# Nanobody mutations against an Asp23/Gls24 family protein

Our target was an Asp23/Gls24 family envelope stress response protein from Streptomyces.

Target sequence: MSTDVTERPPVRERGATTVADRVVAKISAQAAKEALGGVPEGGHRPHASVVVHRDAARISVSLELDYPTDVGRRCGAVRARVRGRVEELVGMEVHEVAVHVERLHSPRTAPAARKGRLA

Starting nanobody, numbered sequentially along the chain: QVQLQESGGGLVQAGGSLRLSCAASGYTISDYINGWYRQAPGKEREFVAAIADDGSTLYADSVKGRFTISRDNAKNTVYLQMNSLKPEDTAVYYCAAIDLRRNLPTYWGQGTQVTVSS

Predicted structure:
């Protein structure tokens, strides 16, 4: 009989097997939101999954951005903030922060205040 | 105004147990990450344990399996049960509340001394 009937999600089971991963994930998601300055209208808050091994973390952050924007610079800011907060608050070494941009939001009206974020 | 008051520290022999309490007023503990930190003489303050708003916990490797963080929301109190104590656990223990919206420890207690003799 295949274990696929109760199919364990490969990534979810690894990342959800310890409650420690959820504390770090909450810190990471909030730090990502701070680095972005908020959430795009109609979008979702950043989400994080974390694997912890021997007081070191690998963090994956999924997020959405307004467009146009400098995606590389903003993802770099997210990586830096997430690493800094996790290390500061729980003393955990961060081996990797992978940032995944799941969606880019185009404004219906081009707001003048948003011009130049990509530049 | 927020206050955190630690209690339960003291002198204990190696292998013994202590339970620390952190009574909070001015905020609801279940809305924050609540944590314990410690500082030994001449060392930097270090993370010990945390409990998040959803009840998830995190422990430093040095205390895993020996310490348990818990809370009683009706009493607005956070606990740290410390078993199998070692001389290396000697420190001032602080409780803290971490505001997830700002990602900083927002409130700190005054600390309670734990001394583990060999």
């Amino acid at each position: 009989m295949s274990t696929d009937v109760t199919e364990r999600p490969p990534v979810r089971e690894r990342g959800a097997t310890t409650v420690a991963d959820r504390v770090v994930a909450k810190i990471s998601a909030q730090a990502a939101k701070e680095a972005l300055g908020g959430v795009p209208e109609g979008g979702h808050r950043p989400h994080a999954s974390v694997v912890v091994h021997r007081d070191a973390a690998r963090i994956s952050v999924s997020l959405e951005l307004d467009y146009p924007t400098d995606v590389g610079r903003r993802c770099g800011a997210v990586r830096a903030r997430v690493r800094g907060r996790v290390e500061e608050l729980v003393g955990m070494e961060v081996h990797e922060v992978a940032v995944h941009v799941e969606r880019l939001h185009s404004p219906r009206t081009a707001p003048a205040a948003r011009k130049g974020r990509l530049a | 105004q927020v206050q955190l008051q630690e209690s339960g520290g003291g002198l204990v022999q190696a292998g013994g147990s202590l339970r620390l309490s952190c009574a909070a007023s001015g905020y609801t503990i279940s809305d924050y990450i609540n944590g314990w930190y410690r500082q030994a003489p001449g060392k930097e303050r270090e993370f010990v344990a945390a409990i998040a708003d959803d009840g998830s916990t995190l422990y430093a490797d040095s205390v895993k399996g020996r310490f348990t963080i818990s809370r009683d929301n009706a009493k607005n109190t956070v606990y740290l049960q410390m078993n199998s104590l070692k001389p290396e656990d000697t420190a001032v223990y602080y409780c803290a509340a971490i505001d997830l919206r700002r990602n900083l420890p927002t409130y700190w207690g005054q600390g309670t001394q734990v001394t583990v003799s060999s």

Every structure and every effect on binding here came from computation rather than experiment.

## 1. Design T57F/L100A

We began with T57F/L100A. In the nanobody's CDR2, Thr57 shared a backbone hydrogen bond with target Ala20, while Leu100 in CDR3 only grazed target Lys26 and Gln30.

The pair was predicted to destabilize the complex, so the starting nanobody remained the parent sequence, our best so far. Phe57 kept the backbone bond and reached target Val19, while Ala100 brushed only Gln30. Shortening the leucine may have cost more than the ring gained, but neither mutation was tried alone.

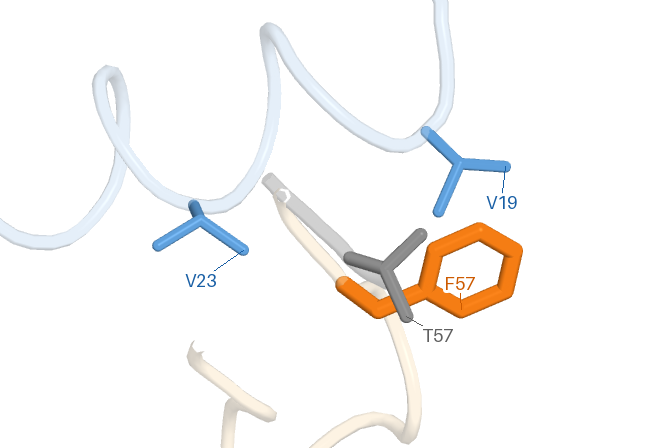
T57F beside target Val19 and Val23, with the old side chain gray, the new one orange and target residues blue. The close-ups each come from a single predicted structure, whose polar contacts are dashed; some don't hold up in repeat predictions, and the text doesn't count them.

## 2. Design R101P/N103G

Next came R101P/N103G in CDR3, where Arg101 and Asn103 made backbone hydrogen bonds with target Gln30 and Arg85, respectively.

Together they were predicted to stabilize the complex, and this became the parent sequence. Pro101 merely brushed Gln30, Gly103 kept the Arg85 bond, and nanobody Leu104 gained packing against target Ala31. Proline restricts a backbone and glycine permits unusual turns, so the pair may have seated the loop better.

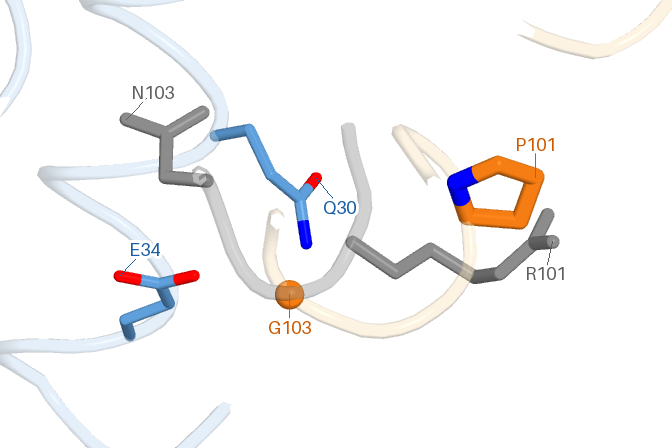
R101P/N103G near target Gln30 and Glu34, with the old nanobody overlaid on the new pose.

## 3. Design G103Y

G103Y put an aromatic ring on the glycine whose backbone bonded to target Arg85.

The prediction was a less stable complex, and glycine stayed. Tyr103 lost that bond and only skimmed target Gln30, Lys33 and Glu34. The pose shifted, separating nanobody Leu100 from target Lys26 and Leu104 from Ala31, and breaking Ser56's hydrogen bond to target Arg22. The loop probably needed to rearrange to accept tyrosine.

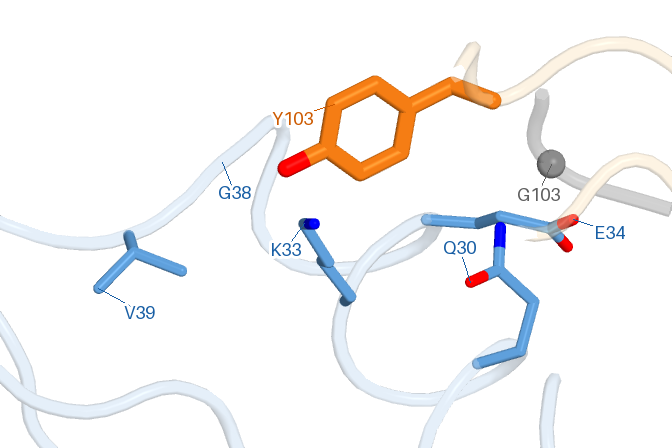
G103Y with target Gln30, Lys33, Glu34, Gly38 and Val39.

## 4. Design S56M/L104I

S56M/L104I involved both loops. Ser56 lay against target Val19 and hydrogen-bonded to Arg22. Leu104 nestled among target Gln30, Ala31, Glu34, Arg85 and Leu89, with a backbone bond to Glu34.

This combination was predicted to destabilize the complex greatly and was dropped. No reliable pose emerged, so we could not read the new contacts. Methionine's length or isoleucine's branching near the backbone could have been responsible.

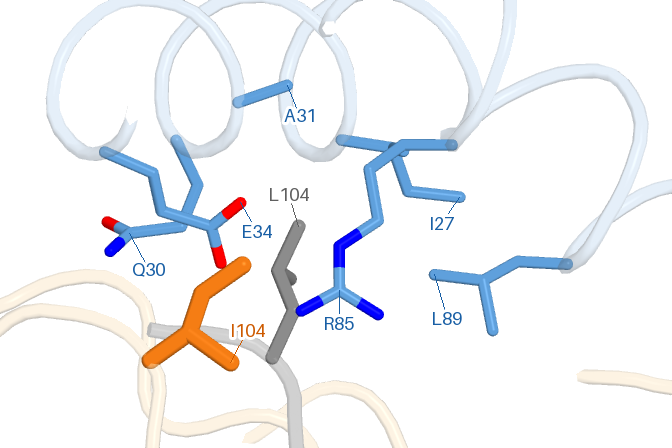
L104I with target Ile27, Gln30, Ala31, Glu34, Arg85 and Leu89.

## 5. Design G103K/L104W

G103K/L104W enlarged both the glycine bonded to target Arg85 and the leucine lying between Ala31 and Leu89 of the target.

A large loss of stability was predicted, and the parent sequence stood. Lys103 found no lasting partner, Trp104 packed only on target Gln30, Arg85 and Leu89, and nanobody Ile33 lost target Ile27. Tryptophan may have been too bulky, although removing the glycine could also explain the loss.

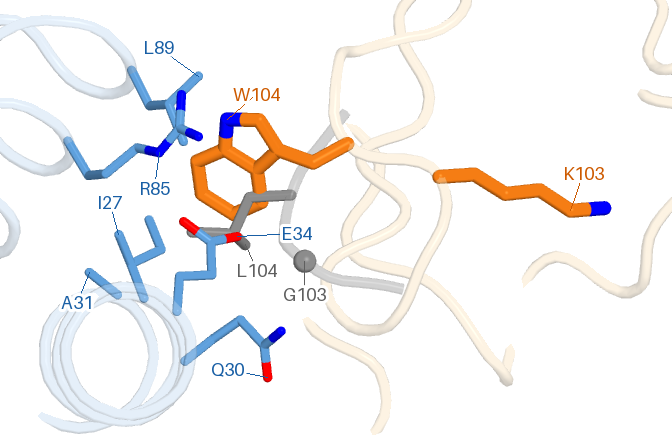
G103K/L104W with target Ile27, Gln30, Ala31, Glu34, Arg85 and Leu89.

## 6. Design L104F

L104F changed only the leucine resting on target Gln30, Ala31, Glu34, Arg85 and Leu89.

Phenylalanine was predicted to stabilize the complex and entered the parent sequence. It kept all that packing and added target Ile27, though the backbone bond to Glu34 disappeared. Elsewhere, nanobody Asp61 gained a backbone bond to target Asp55, and Ile98 lost target Leu89. The flat ring probably filled this helical patch more fully, covering both nonpolar residues and the carbon stems of polar ones.

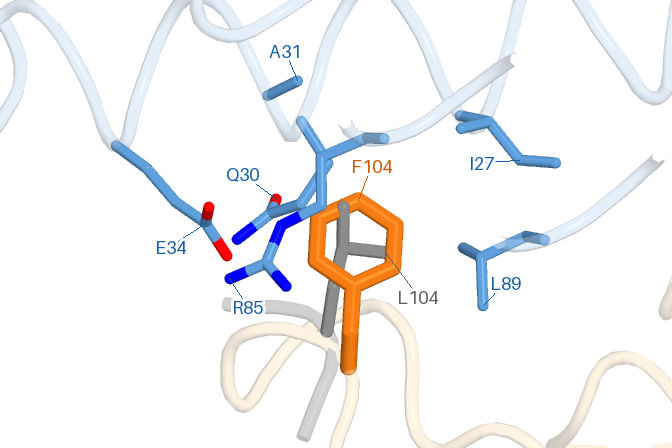
L104F with target Ile27, Gln30, Ala31, Glu34, Arg85 and Leu89.

## 7. Design L58I/F104N

Then came L58I/F104N. Leu58 in CDR2 sat on target Val23, Val90 and Met92, while Phe104 covered the patch around target Ile27 and Leu89.

The complex was predicted to become far less stable, and neither mutation was kept. Ile58 traded target Met92 for Ala20, while Asn104 made no persistent contact. Putting a small polar amide in place of the ring seemed the likelier cause, though it was not isolated.

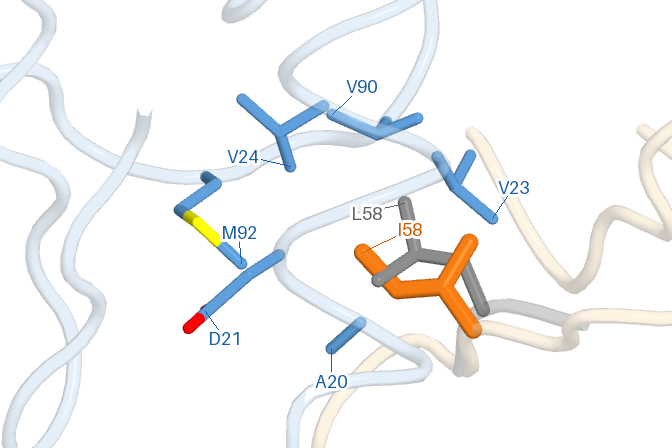
L58I with target Ala20, Asp21, Val23, Val24, Val90 and Met92.

## 8. Design T28D

T28D took us to CDR1, where Thr28 had no regular contact with the target.

Predicted stability was essentially unchanged, and threonine stayed. Asp28 found no partner either, so its charge presumably lay too far away to matter.

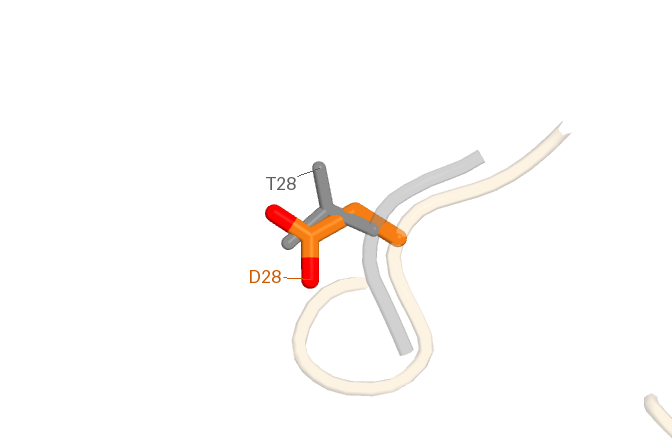
T28D, with no target residue close enough to draw.

## 9. Design S56L

With S56L we returned to the CDR2 serine, which now rested against target Arg22.

This mutation alone was predicted to destabilize the complex severely and was discarded. Leu56 touched target Val19 as well as Arg22, but nanobody Ala52 lost target Lys26. A bulky side chain, unable to hydrogen-bond, may have disturbed the loop's close fit, which would also be consistent with the methionine design.

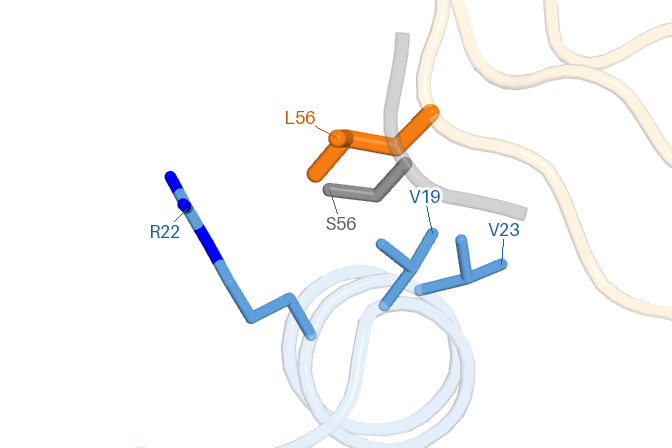
S56L with target Val19, Arg22 and Val23.

## 10. Design P101I

P101I replaced the CDR3 proline that lightly touched target Gln30.

Isoleucine was predicted to destabilize the complex, so we kept proline. Ile101 touched Gln30 just as lightly. However, nanobody Phe104 lost target Ala31 and Asp61 lost its bond to target Asp55, although Ile98 regained target Leu89. Proline's contribution thus seemed to lie in shaping the loop.

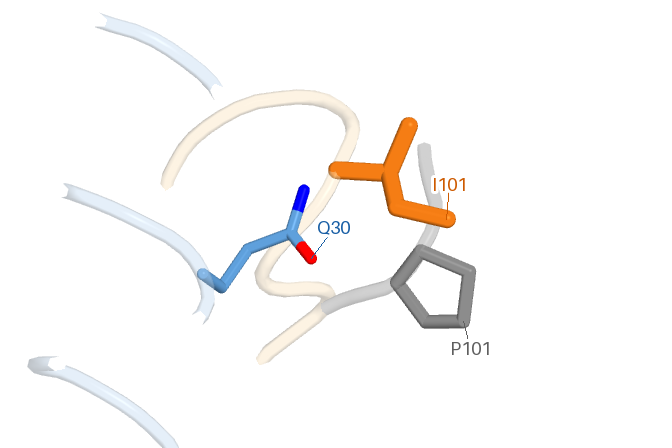
P101I near target Gln30, with the old nanobody overlaid on the new pose.

## 11. Design G103S

G103S added a small side chain to Gly103, which by now only skimmed target Gln30, Glu34 and Arg85.

Predicted stability fell sharply, and glycine remained. Ser103 had no lasting contact, nanobody Leu100 lost target Lys26, and Phe104 lost target Ala31. Since both serine and tyrosine unsettled the neighbors, the loop probably depended on a backbone conformation that glycine adopts most easily.

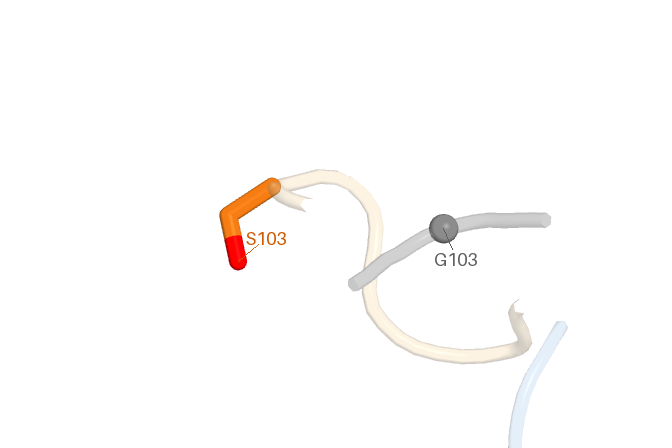
G103S, with the old nanobody overlaid on the new pose and no target residue close enough to draw.

## 12. Design F104G

F104G removed the ring that packed on target Ile27, Gln30, Ala31, Glu34, Arg85 and Leu89.

The result was a large predicted destabilization, and phenylalanine stayed. Gly104 barely reached target Arg85, and even framework Asp61 lost its contacts with target Arg54 and Asp55. This single mutation gave our clearest indication that the side chain at 104 anchored the interface.

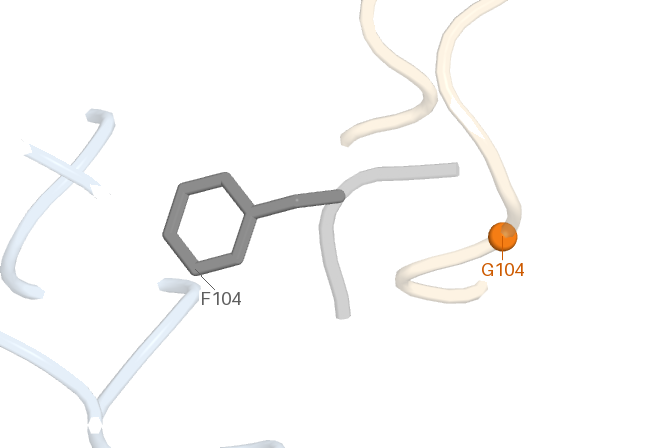
F104G, with the old nanobody overlaid on the new pose and no target residue close enough to draw.

## 13. Design P105K

P105K altered a CDR3 proline that had originally touched target Leu89 but no longer made a consistent contact.

Lysine was predicted to stabilize the complex, giving us a new parent sequence. Lys105 had no steady partner either. Nanobody Asp61 shed an unfavorable approach to the like-charged target Asp55, while Leu100 lost a backbone bond to target Gln30. These contacts did not clearly explain the gain.

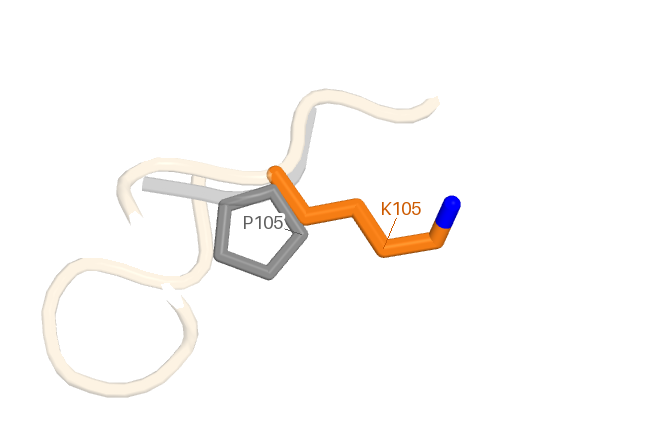
P105K, with no target residue close enough to draw.

## 14. Design L58K

L58K put a charge where Leu58 lay on target Val23, Val24, Val90 and Met92.

The mutation was predicted to destabilize the complex and was not carried forward. Lys58 formed a salt bridge with target Asp21 and kept the other packing except on Val90, while nanobody Asp61 again approached target Asp55. The salt bridge apparently could not repay the cost of placing a charge on this hydrophobic patch.

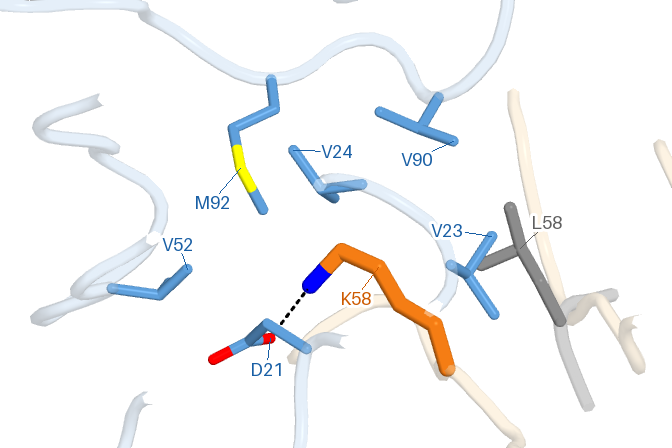
L58K with target Asp21, Val23, Val24, Val52, Val90 and Met92.

## 15. Design P101L/F104S

P101L/F104S replaced both the proline grazing target Gln30 and the ring spanning target Ile27 and Leu89.

A much less stable complex was predicted, leaving the parent sequence in place. Leu101 just brushed target Lys33. Ser104 made backbone bonds with target Glu34 and Arg85 but packed only on Glu34. Those bonds probably could not replace the ring, and losing proline may have added to the cost.

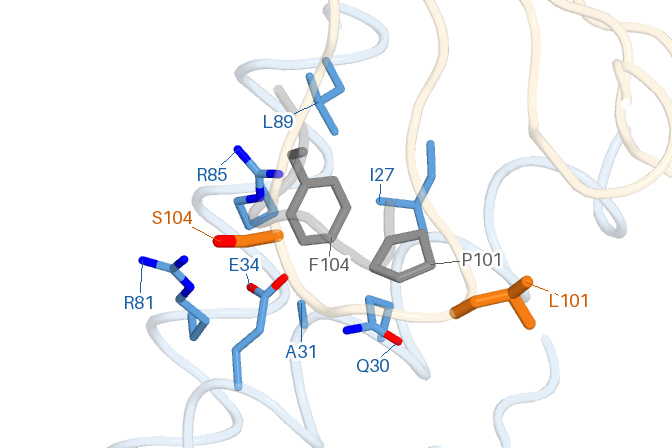
P101L/F104S with target Ile27, Gln30, Ala31, Glu34, Arg81, Arg85 and Leu89.

## 16. Design Y59F

Y59F removed the hydroxyl from a CDR2 tyrosine that scarcely touched target Asp55.

It was predicted to leave stability about the same, and tyrosine was retained. Phe59 made no regular contact, suggesting that the hydroxyl had contributed little.

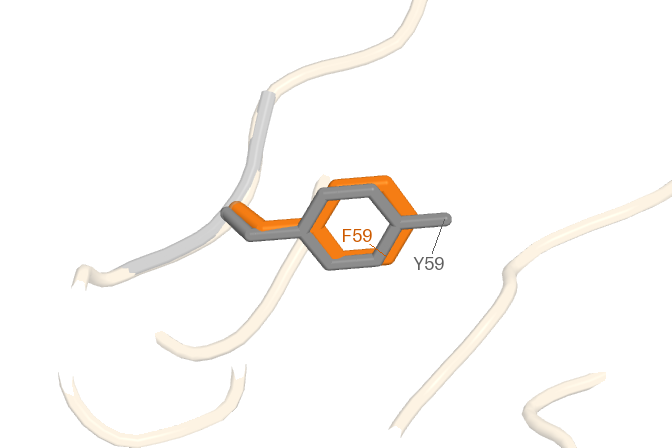
Y59F, with no target residue close enough to draw.

## What the predictions favored

The best design carried R101P/N103G/L104F/P105K and was predicted, with a confidently modelled interface, to form a far more stable complex than the start.

Final sequence: QVQLQESGGGLVQAGGSLRLSCAASGYTISDYINGWYRQAPGKEREFVAAIADDGSTLYADSVKGRFTISRDNAKNTVYLQMNSLKPEDTAVYYCAAIDLPRGFKTYWGQGTQVTVSS

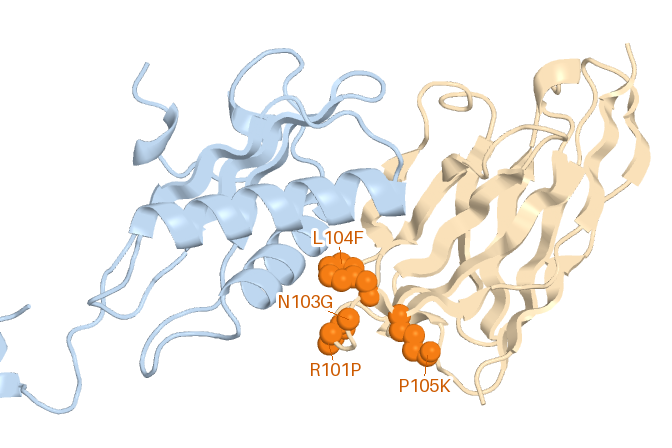
The final complex, with the target pale blue, the nanobody pale orange and the mutated side chains as orange spheres.

So what did this target want? The predictions favored hydrophobic side chains on two patches: nanobody Phe104 among target Ile27, Ala31 and Leu89, and Leu58 on target Val23, Val24, Val90 and Met92. Nanobody Phe47 and Ile98 added packing on target Val90 and Leu89, respectively.

Polar contacts completed the model, although these positions were never mutated. Nanobody Asp53 and Asp54 paired with target Lys26, Asp54 also with Arg22, and Asp61 with Arg54, while Tyr37 bonded to the backbone of target Leu89.

In the nanobody's loops, the predictions favored a small serine at 56, proline at 101, glycine at 103 and, for unclear reasons, lysine at 105. They argued against bulk at 56, a charge at 58, adding a side chain at 103, and small or polar residues at 104, even when the mutation brought a new salt bridge or hydrogen bond.